Redesigning a minibinder for an Undibacterium DUF1311 protein

The target is a DUF1311 domain-containing protein from Undibacterium, and the sequence used may be just one domain of it. Its binding site is largely helical, with nonpolar and aromatic side chains set among charged ones.

Target sequence: MTALLTFISGAALAATSNADCSDRKNTIDITNCMMEKLDAKEVKLRKYLAAAQKQEKQTGGNDEELIETQKIWENYMRKHCGYLYSREPGSARYTESAECQLRLYDERIKEIWLAYLTYSDSTPPVLPDPKD

Starting binder, 65 residues: MTREELKEKAYKSALRMLKAVYLPIGASEDSDEELLEKLLEKASPEEIQEAIDDVIEMAKEAENQ

The predicted pose of the binder on its target:
């Protein structure tokens, strides 16, 4: 029953997502690449959030508070990145909004990991450092 | 690429771009039909058509590069 499954899966995910969308030749290919990355970030966030909820339940914490912070964060992302979309002229608005969301996803996943999925001592984290 | 294939690709891309704007969480697994239904609760049909036109324009620009 080794935790091997989790880290091996994480390494495979990192290998599949190393390419940067900025190496595409045109705006439509960049935008589609960014949309695919957003879907992958959502999947990753759901994985880390589920692990954090489990930790809160097992340690006597309040996973309802965690869920509330997630709802607030989701609303923040929608409002902030939505405003960047609405203020940007032309087709750049799609990539500006996507970049905003990609940054916020990475920051949120890392924050969840730091707050809920690590220990104050040398105990290995529940999930790998998201790094990206 | 045929004209029909281009229209289908533009439609799919537009739905995904608008999903990113209006439905950043929760719709990543939806079919195009389900996604359109949810988007119509947030955006007007005019806005959806504008996104489709934007994708067509971006595709024209890509052909000229």
């Amino acid at each position: 029953m080794t935790a091997l499954l989790t880290f091996i899966s994480g390494a495979a995910l990192a290998a599949t997502s190393n390419a940067d969308c900025s190496d595409r030749k045109n705006t439509i290919d960049i935008t589609n690449c960014m949309m695919e990355k957003l879907d992958a970030k959502e999947v990753k966030l759901r994985k880390y959030l589920a692990a954090a909820q489990k930790q809160e339940k097992q340690t006597g914490g309040n996973d309802e508070e965690l869920i509330e912070t997630q709802k607030i964060w989701e609303n923040y992302m929608r409002k902030h990145c939505g405003y960047l979309y609405s203020r940007e002229p032309g087709s750049a608005r799609y990539t500006e909004s996507a970049e905003c969301q990609l940054r916020l996803y990475d920051e949120r996943i890392k924050e969840i990991w730091l707050a809920y999925l690590t220990y104050s001592d040398s105990t290995p984290p529940v999930l790998p450092d998201p790094k990206d | 690429m045929t004209r029909e294939e281009l229209k289908e690709k533009a439609y799919k891309s537009a739905l995904r771009m608008l999903k990113a704007v209006y439905l950043p969480i929760g719709a990543s697994e939806d079919s195009d039909e389900e996604l359109l239904e949810k988007l119509l609760e947030k955006a007007s049909p005019e806005e959806i058509q504008e996104a489709i036109d934007d994708v067509i324009e971006m595709a024209k620009e890509a052909e000229n590069q």

Every structure here was computed, and every shift in binding was a model's judgment of a predicted interface, not a measurement.

The binder initially met the target through helix 1, the loop after it, and helix 3. Each round altered the best design so far, the current lead, which at first was the starting binder.

Round 1. Val21Phe, Asp54Val and Val55Glu were made together. Binder Val21 had rested against target Tyr85 and Val55 against Ile28, while Asp54 had formed a salt bridge with Arg93 and a hydrogen bond with Tyr94. Following these changes, the complex showed greatly impaired predicted binding. The model could not place the binder reliably. Losing Asp54's polar bonds or putting a charge beside Ile28 might have been responsible, but the three effects could not be separated.

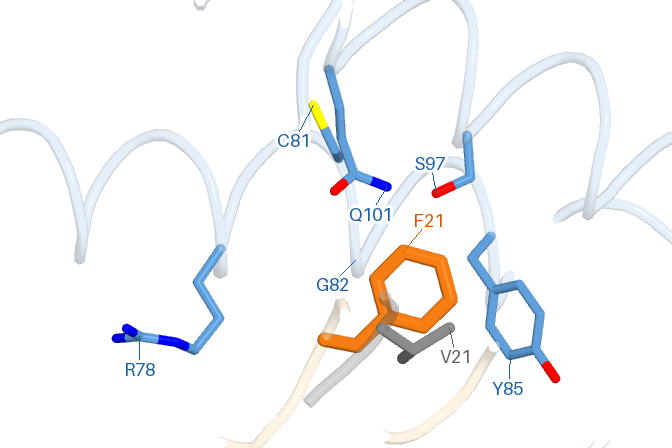
Val21Phe near target Tyr85, Ser97 and Gln101, with the old side chain gray, the new one orange and target residues blue. Here and below, any dashes link polar atoms that lie close in one sampled model; some don't hold up in repeat predictions, and the text doesn't count them.

Round 2. Ile25Ala shortened a binder loop residue that had lain against target Glu74, Met77 and Tyr105. Carrying it, the binder was predicted to attach about as firmly as before, and the lead stayed. Ala25 touched target Glu42 instead, and binder Lys19 lost its salt bridge to that glutamate. The isoleucine's bulk was apparently dispensable.

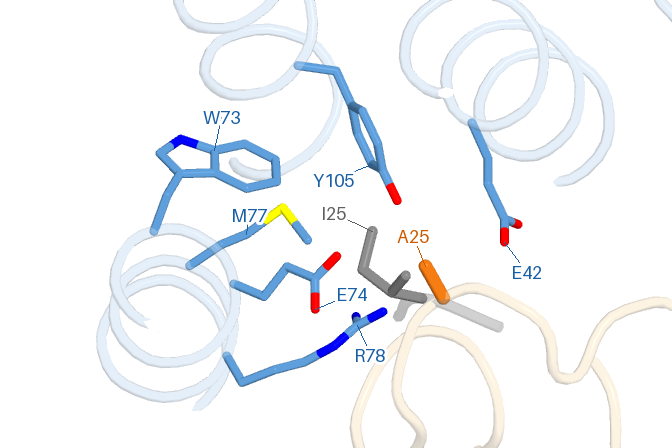
Ile25Ala among target Glu42, Glu74, Met77 and Tyr105.

Round 3. Ala51Lys put a long, positive side chain in helix 3, where the alanine had only grazed target Tyr94. With this change, the target was expected to find the binder a looser partner. No dependable arrangement emerged. The lysine may have been cramped by Tyr94 or repelled by nearby target Arg93.

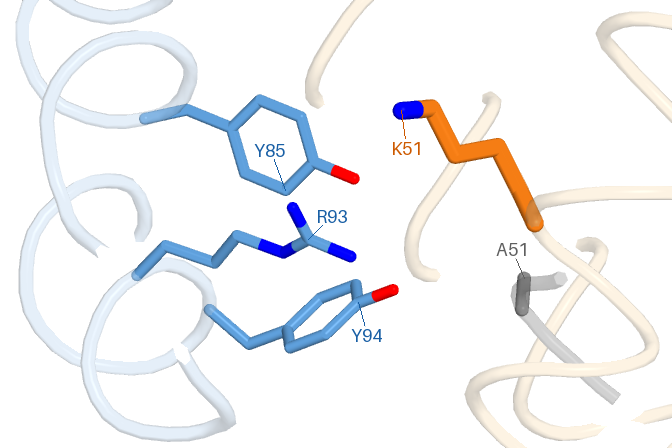
Ala51Lys beside target Tyr85, Arg93 and Tyr94.

Round 4. Met58Tyr replaced a helix 3 methionine that had nestled against target Thr27 and Ser91. After the change, computed binding was impaired. The binder's position became uncertain, perhaps because a rigid ring could not follow a surface that flexible methionine had fitted.

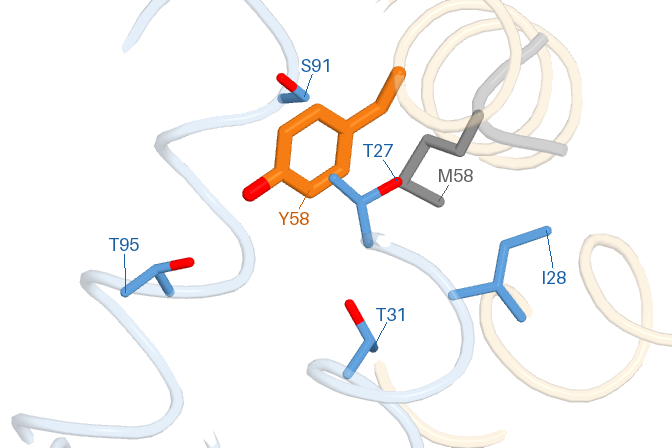
Met58Tyr near target Thr27, Ile28 and Ser91.

Round 5. Tyr22Pro altered a residue at the end of binder helix 1 that had just brushed target Arg78. Carrying it, the binder was predicted to attach far less firmly, and no trustworthy complex was found. So faint a contact hardly explained this. More likely, proline disturbed the backbone, or the binder needed the tyrosine for its own fold.

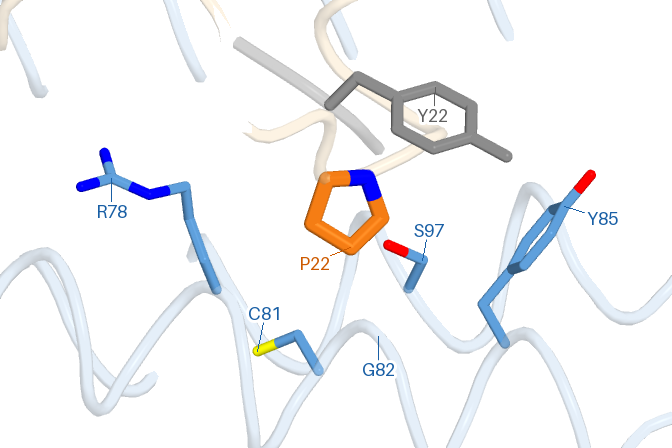
Tyr22Pro near target Arg78 and Tyr85.

Round 6. Asp54Gly removed the binder side chain that had bonded to target Arg93 and Tyr94. In the model, the target found this a looser partner, with no well-defined docking. Glycine could make neither side-chain bond, and its flexibility may also have weakened helix 3.

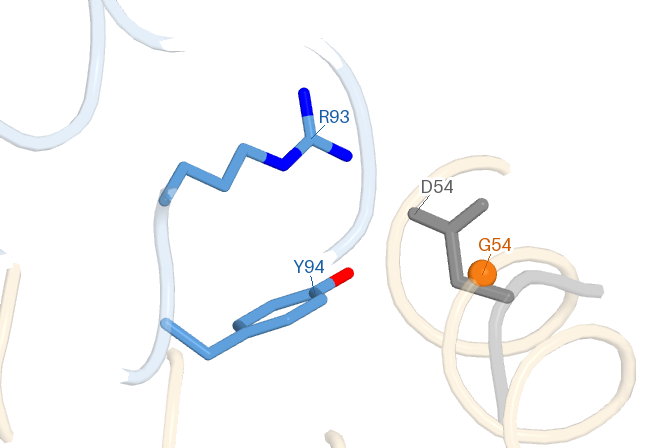
Asp54Gly opposite target Arg93 and Tyr94.

Round 7. Ala51Glu introduced a negative charge at the binder position that had skimmed target Tyr94. Following it, the complex showed impaired predicted binding, and its geometry was again unsettled. Since both charges had now fared poorly here, limited room or the cost of burying a charge seemed likelier than simple repulsion.

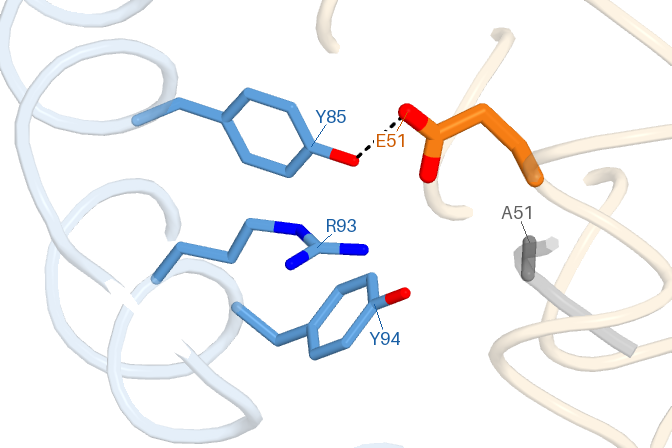
Ala51Glu beside target Tyr85, Arg93 and Tyr94.

Round 8. Ala20Pro changed a residue late in binder helix 1 whose backbone had hydrogen-bonded to target Gln101. Carrying it, the binder was predicted to attach much more firmly, and this became the current lead. Pro20 kept that bond and set its ring against target Met35 and Leu38. Covering this nonpolar patch apparently outweighed the loss of the binder's Ser13 hydrogen bond to Asn32, Arg16 contact with Met35 and Lys19 salt bridge to Glu42.

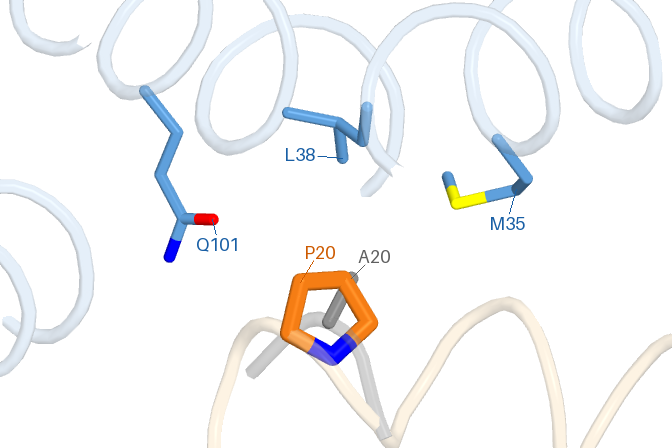
Ala20Pro with target Met35, Leu38 and Gln101.

Round 9. Asp54Thr exchanged the binder's partner for target Arg93 and Tyr94 for a neutral, branched residue. The target was expected to find this a far looser partner. Thr54 leaned on Ser91 and Tyr94 but made neither the salt bridge nor the hydrogen bond. A hydroxyl seemed a poor substitute for the carboxylate.

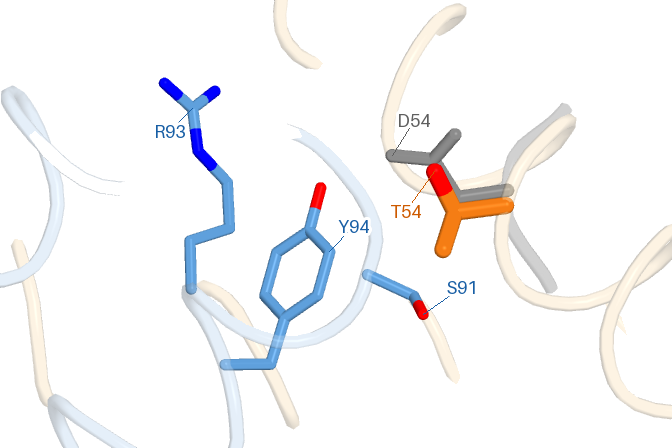
Asp54Thr with target Ser91, Arg93 and Tyr94.

Round 10. Leu18Met, Ala27Ser and Asp54Phe came together. Binder Leu18 had been in marginal contact with target Tyr85 and Tyr94, and Ala27 with Glu42, while Asp54 had held Arg93 and Tyr94. Following these changes, modelled binding was severely impaired, and the binder could not be positioned with confidence. Losing Asp54 was a plausible cause, though the other changes may have contributed.

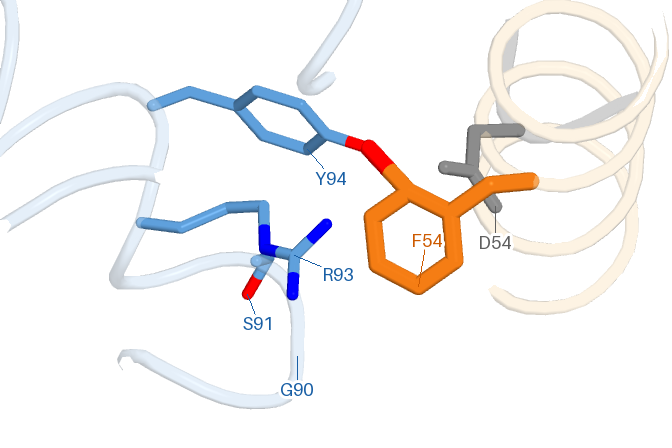
Asp54Phe near target Ser91, Arg93 and Tyr94.

Round 11. Glu29Arg, Glu50Phe and Met58Leu were combined. Binder Glu29 and Glu50 had formed salt bridges with target Arg46 and Arg93, respectively, and Met58 had lain against Thr27 and Ile28. Carrying all three, the binder was predicted to attach far less firmly. No reliable complex resulted. Both arginines had been deprived of an acidic partner, which may have mattered, but no change was isolated.

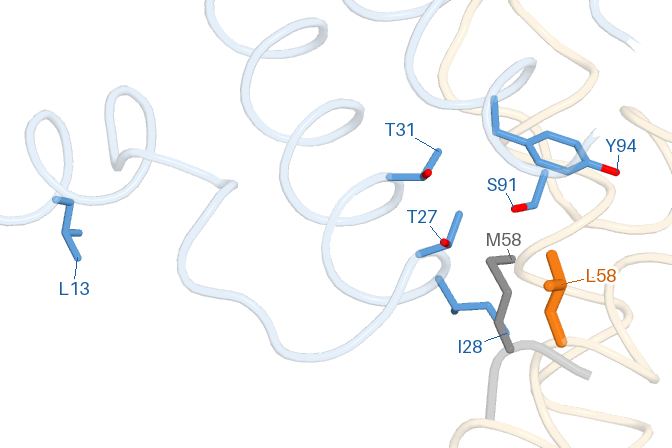
Met58Leu near target Thr27, Ile28, Ser91 and Tyr94.

Round 12. Glu29Tyr alone replaced the binder loop glutamate paired with target Arg46. By the model's estimate, the target found this a looser partner. Tyr29 made no lasting contact, and binder Lys19 lost the salt bridge it had by then formed with target Asp39. The lost charge pairs probably accounted for the decline.

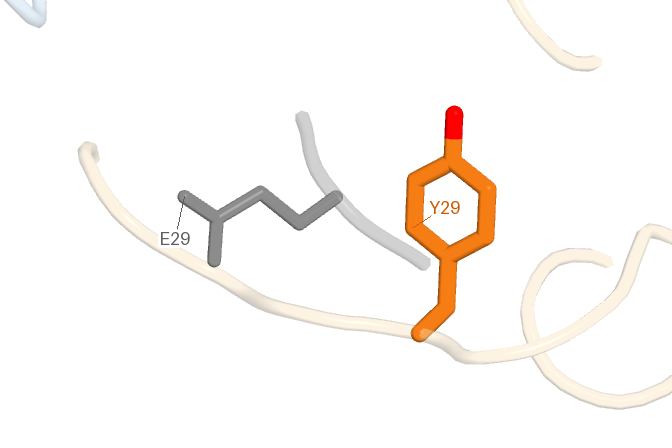
Glu29Tyr, with the old binder superimposed on the new pose and no target residue near enough to draw.

Round 13. Lys19Arg, Ile25Gly and Ser28Asp were introduced together. Binder Lys19 had paired with target Asp39, Ser28 had hydrogen-bonded to Glu42, and Ile25 had touched Glu42, Trp73, Glu74, Met77 and Tyr105. Following these changes, the complex showed greatly impaired predicted binding. Arg19 kept the salt bridge, but Gly25 scarcely reached Glu42 and Tyr105, Asp28 had no stable partner, and binder Gly26 lost its backbone hydrogen bond to Glu42. Added flexibility and repulsion from Glu42 may together have dislodged the loop.

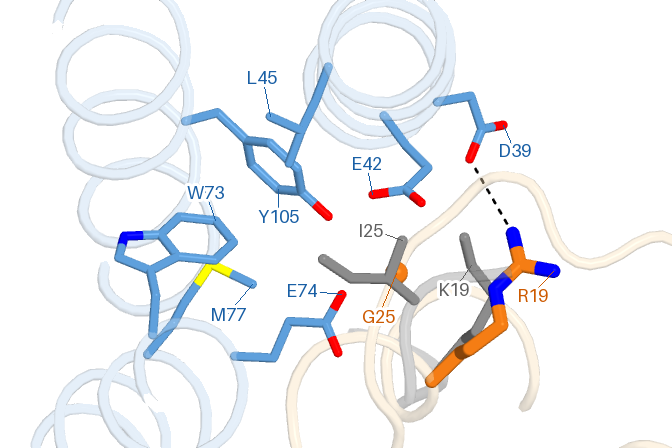
Ile25Gly and Lys19Arg with target Asp39, Glu42, Trp73 and Tyr105.

Round 14. Met17Tyr replaced a helix 1 residue seated against target Thr31, Met35 and Tyr94. Carrying it, the binder was predicted to attach more firmly, and it took over as the current lead. Tyr17 retained those neighbors and also reached target Asn32, forming a hydrogen bond. A ring with a polar tip seemed well matched to this nonpolar surface with a polar edge.

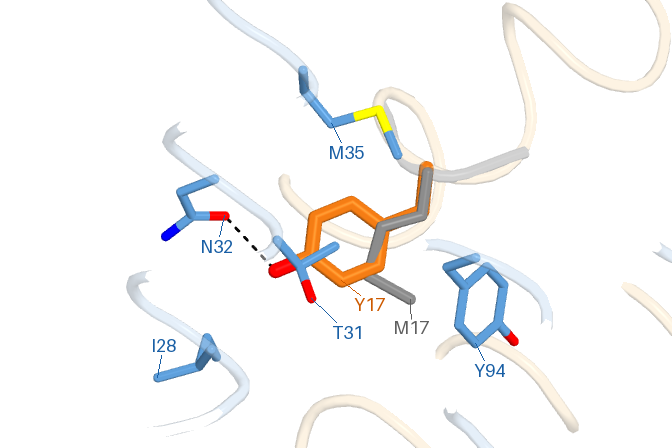
Met17Tyr among target Thr31, Asn32, Met35 and Tyr94.

Round 15. Ile25Met revisited the binder loop residue lying against target Glu42, Trp73, Glu74, Met77 and Tyr105. The target was expected to find this an essentially unchanged partner, so the lead kept isoleucine. Met25 left Trp73 and Met77 for Leu45 and Arg46, and made backbone hydrogen bonds to Glu42 and Arg46. Elsewhere in the binder, Pro24 gained contact with Met77 and Arg78, Lys19 switched from Asp39 to Glu42, and Ser28 lost its bond to Glu42. Gains and losses apparently cancelled.

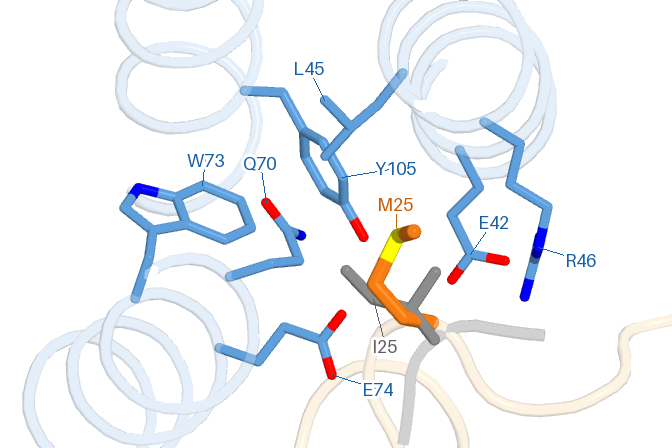
Ile25Met near target Glu42, Leu45, Arg46, Glu74 and Tyr105.

Round 16. Met58Phe put a ring where the binder's methionine had fitted against target Thr27, Ile28 and Ser91. After this change, computed binding was sharply impaired, and the docking was left in doubt. As phenylalanine lacks tyrosine's hydroxyl, the ring itself looked like the shared problem.

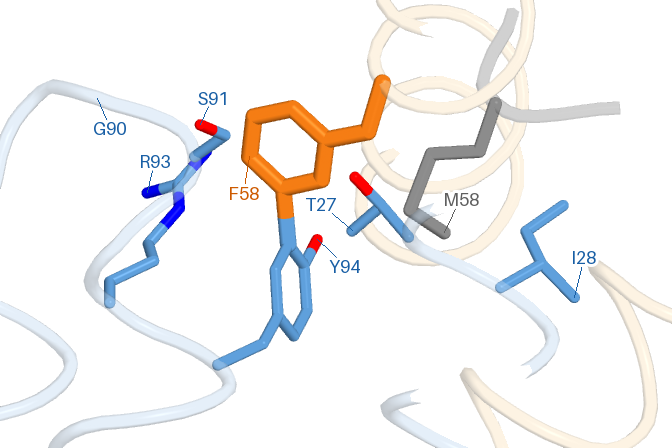
Met58Phe near target Thr27, Ile28, Ser91 and Tyr94.

Round 17. Val21Ile, Ile25Met and Ala59Leu were made together. Binder Val21 had touched target Tyr85, Ile25 had lain across the patch around Glu42 and Glu74, and Ala59 had had no consistent partner. Carrying these changes, the binder was predicted to attach more firmly, and all three were kept. Ile21 stayed against Tyr85, Met25 met Glu42, Leu45, Arg46 and Glu74, and Leu59 reached Ile28. Binder Met58 gained contact with Tyr94, while Ser28 lost its bond to Glu42 and Asp54 its salt bridge to Arg93. Since Ile25Met alone had been neutral, added nonpolar contact at 21 or 59 may have helped, but no single change could be credited.

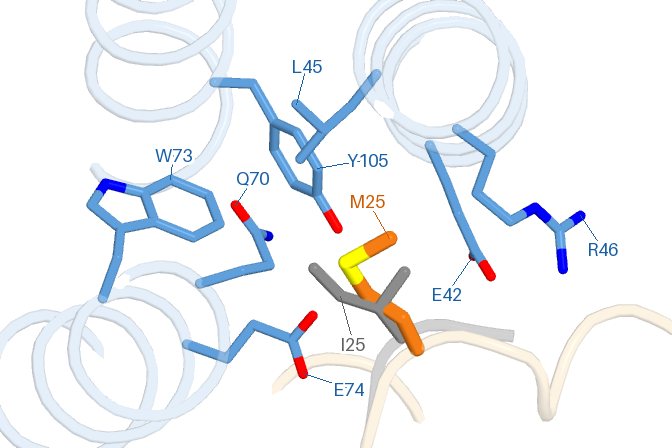
Ile25Met with target Glu42, Leu45, Arg46 and Glu74.

That design was the best overall, carrying Met17Tyr, Ala20Pro, Val21Ile, Ile25Met and Ala59Leu. Its interface was modelled with confidence, and its predicted binding was far stronger than the starting binder's.

Final binder: MTREELKEKAYKSALRYLKPIYLPMGASEDSDEELLEKLLEKASPEEIQEAIDDVIEMLKEAENQ

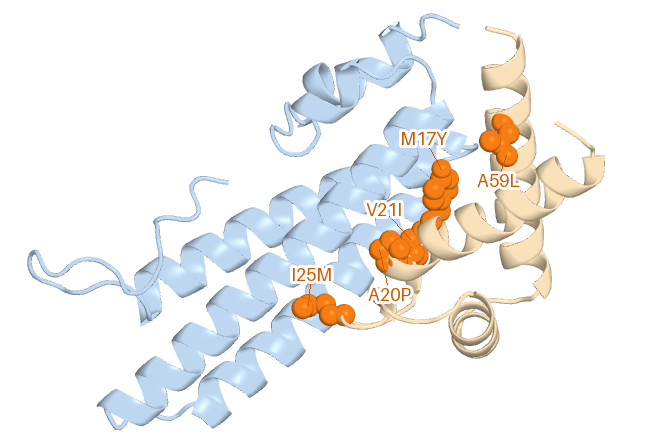
The final complex, with the target pale blue, the binder pale orange and side chains that differ from the start as orange spheres.

For this target, the predictions favored covering the nonpolar surface around Met35 with binder helix 1. Pro20 lay over target Met35 and Leu38 while its backbone bonded to Gln101, and Tyr17 spanned Met35 and Tyr94 while bonding to Asn32. Aliphatic residues at binder positions 21 and 59 suited target Tyr85 and Ile28, though their separate contributions were unknown. Loop position 25 tolerated alanine, isoleucine or methionine, with the neighboring Gly26 backbone bonding to target Glu42 in the final design.

In helix 3, the predictions favored a small residue at 51, flexible methionine at 58, and aspartate at 54, whose hydrogen bond to target Tyr94 outlasted its salt bridge. They also retained complementary charges, with binder Arg16 and Lys19 facing target Asp39 and Glu50 facing Arg93, and preferred glutamate to tyrosine at 29. They argued against long charged side chains at 51, aromatic rings at 58, proline at 22 and every tested replacement of Asp54.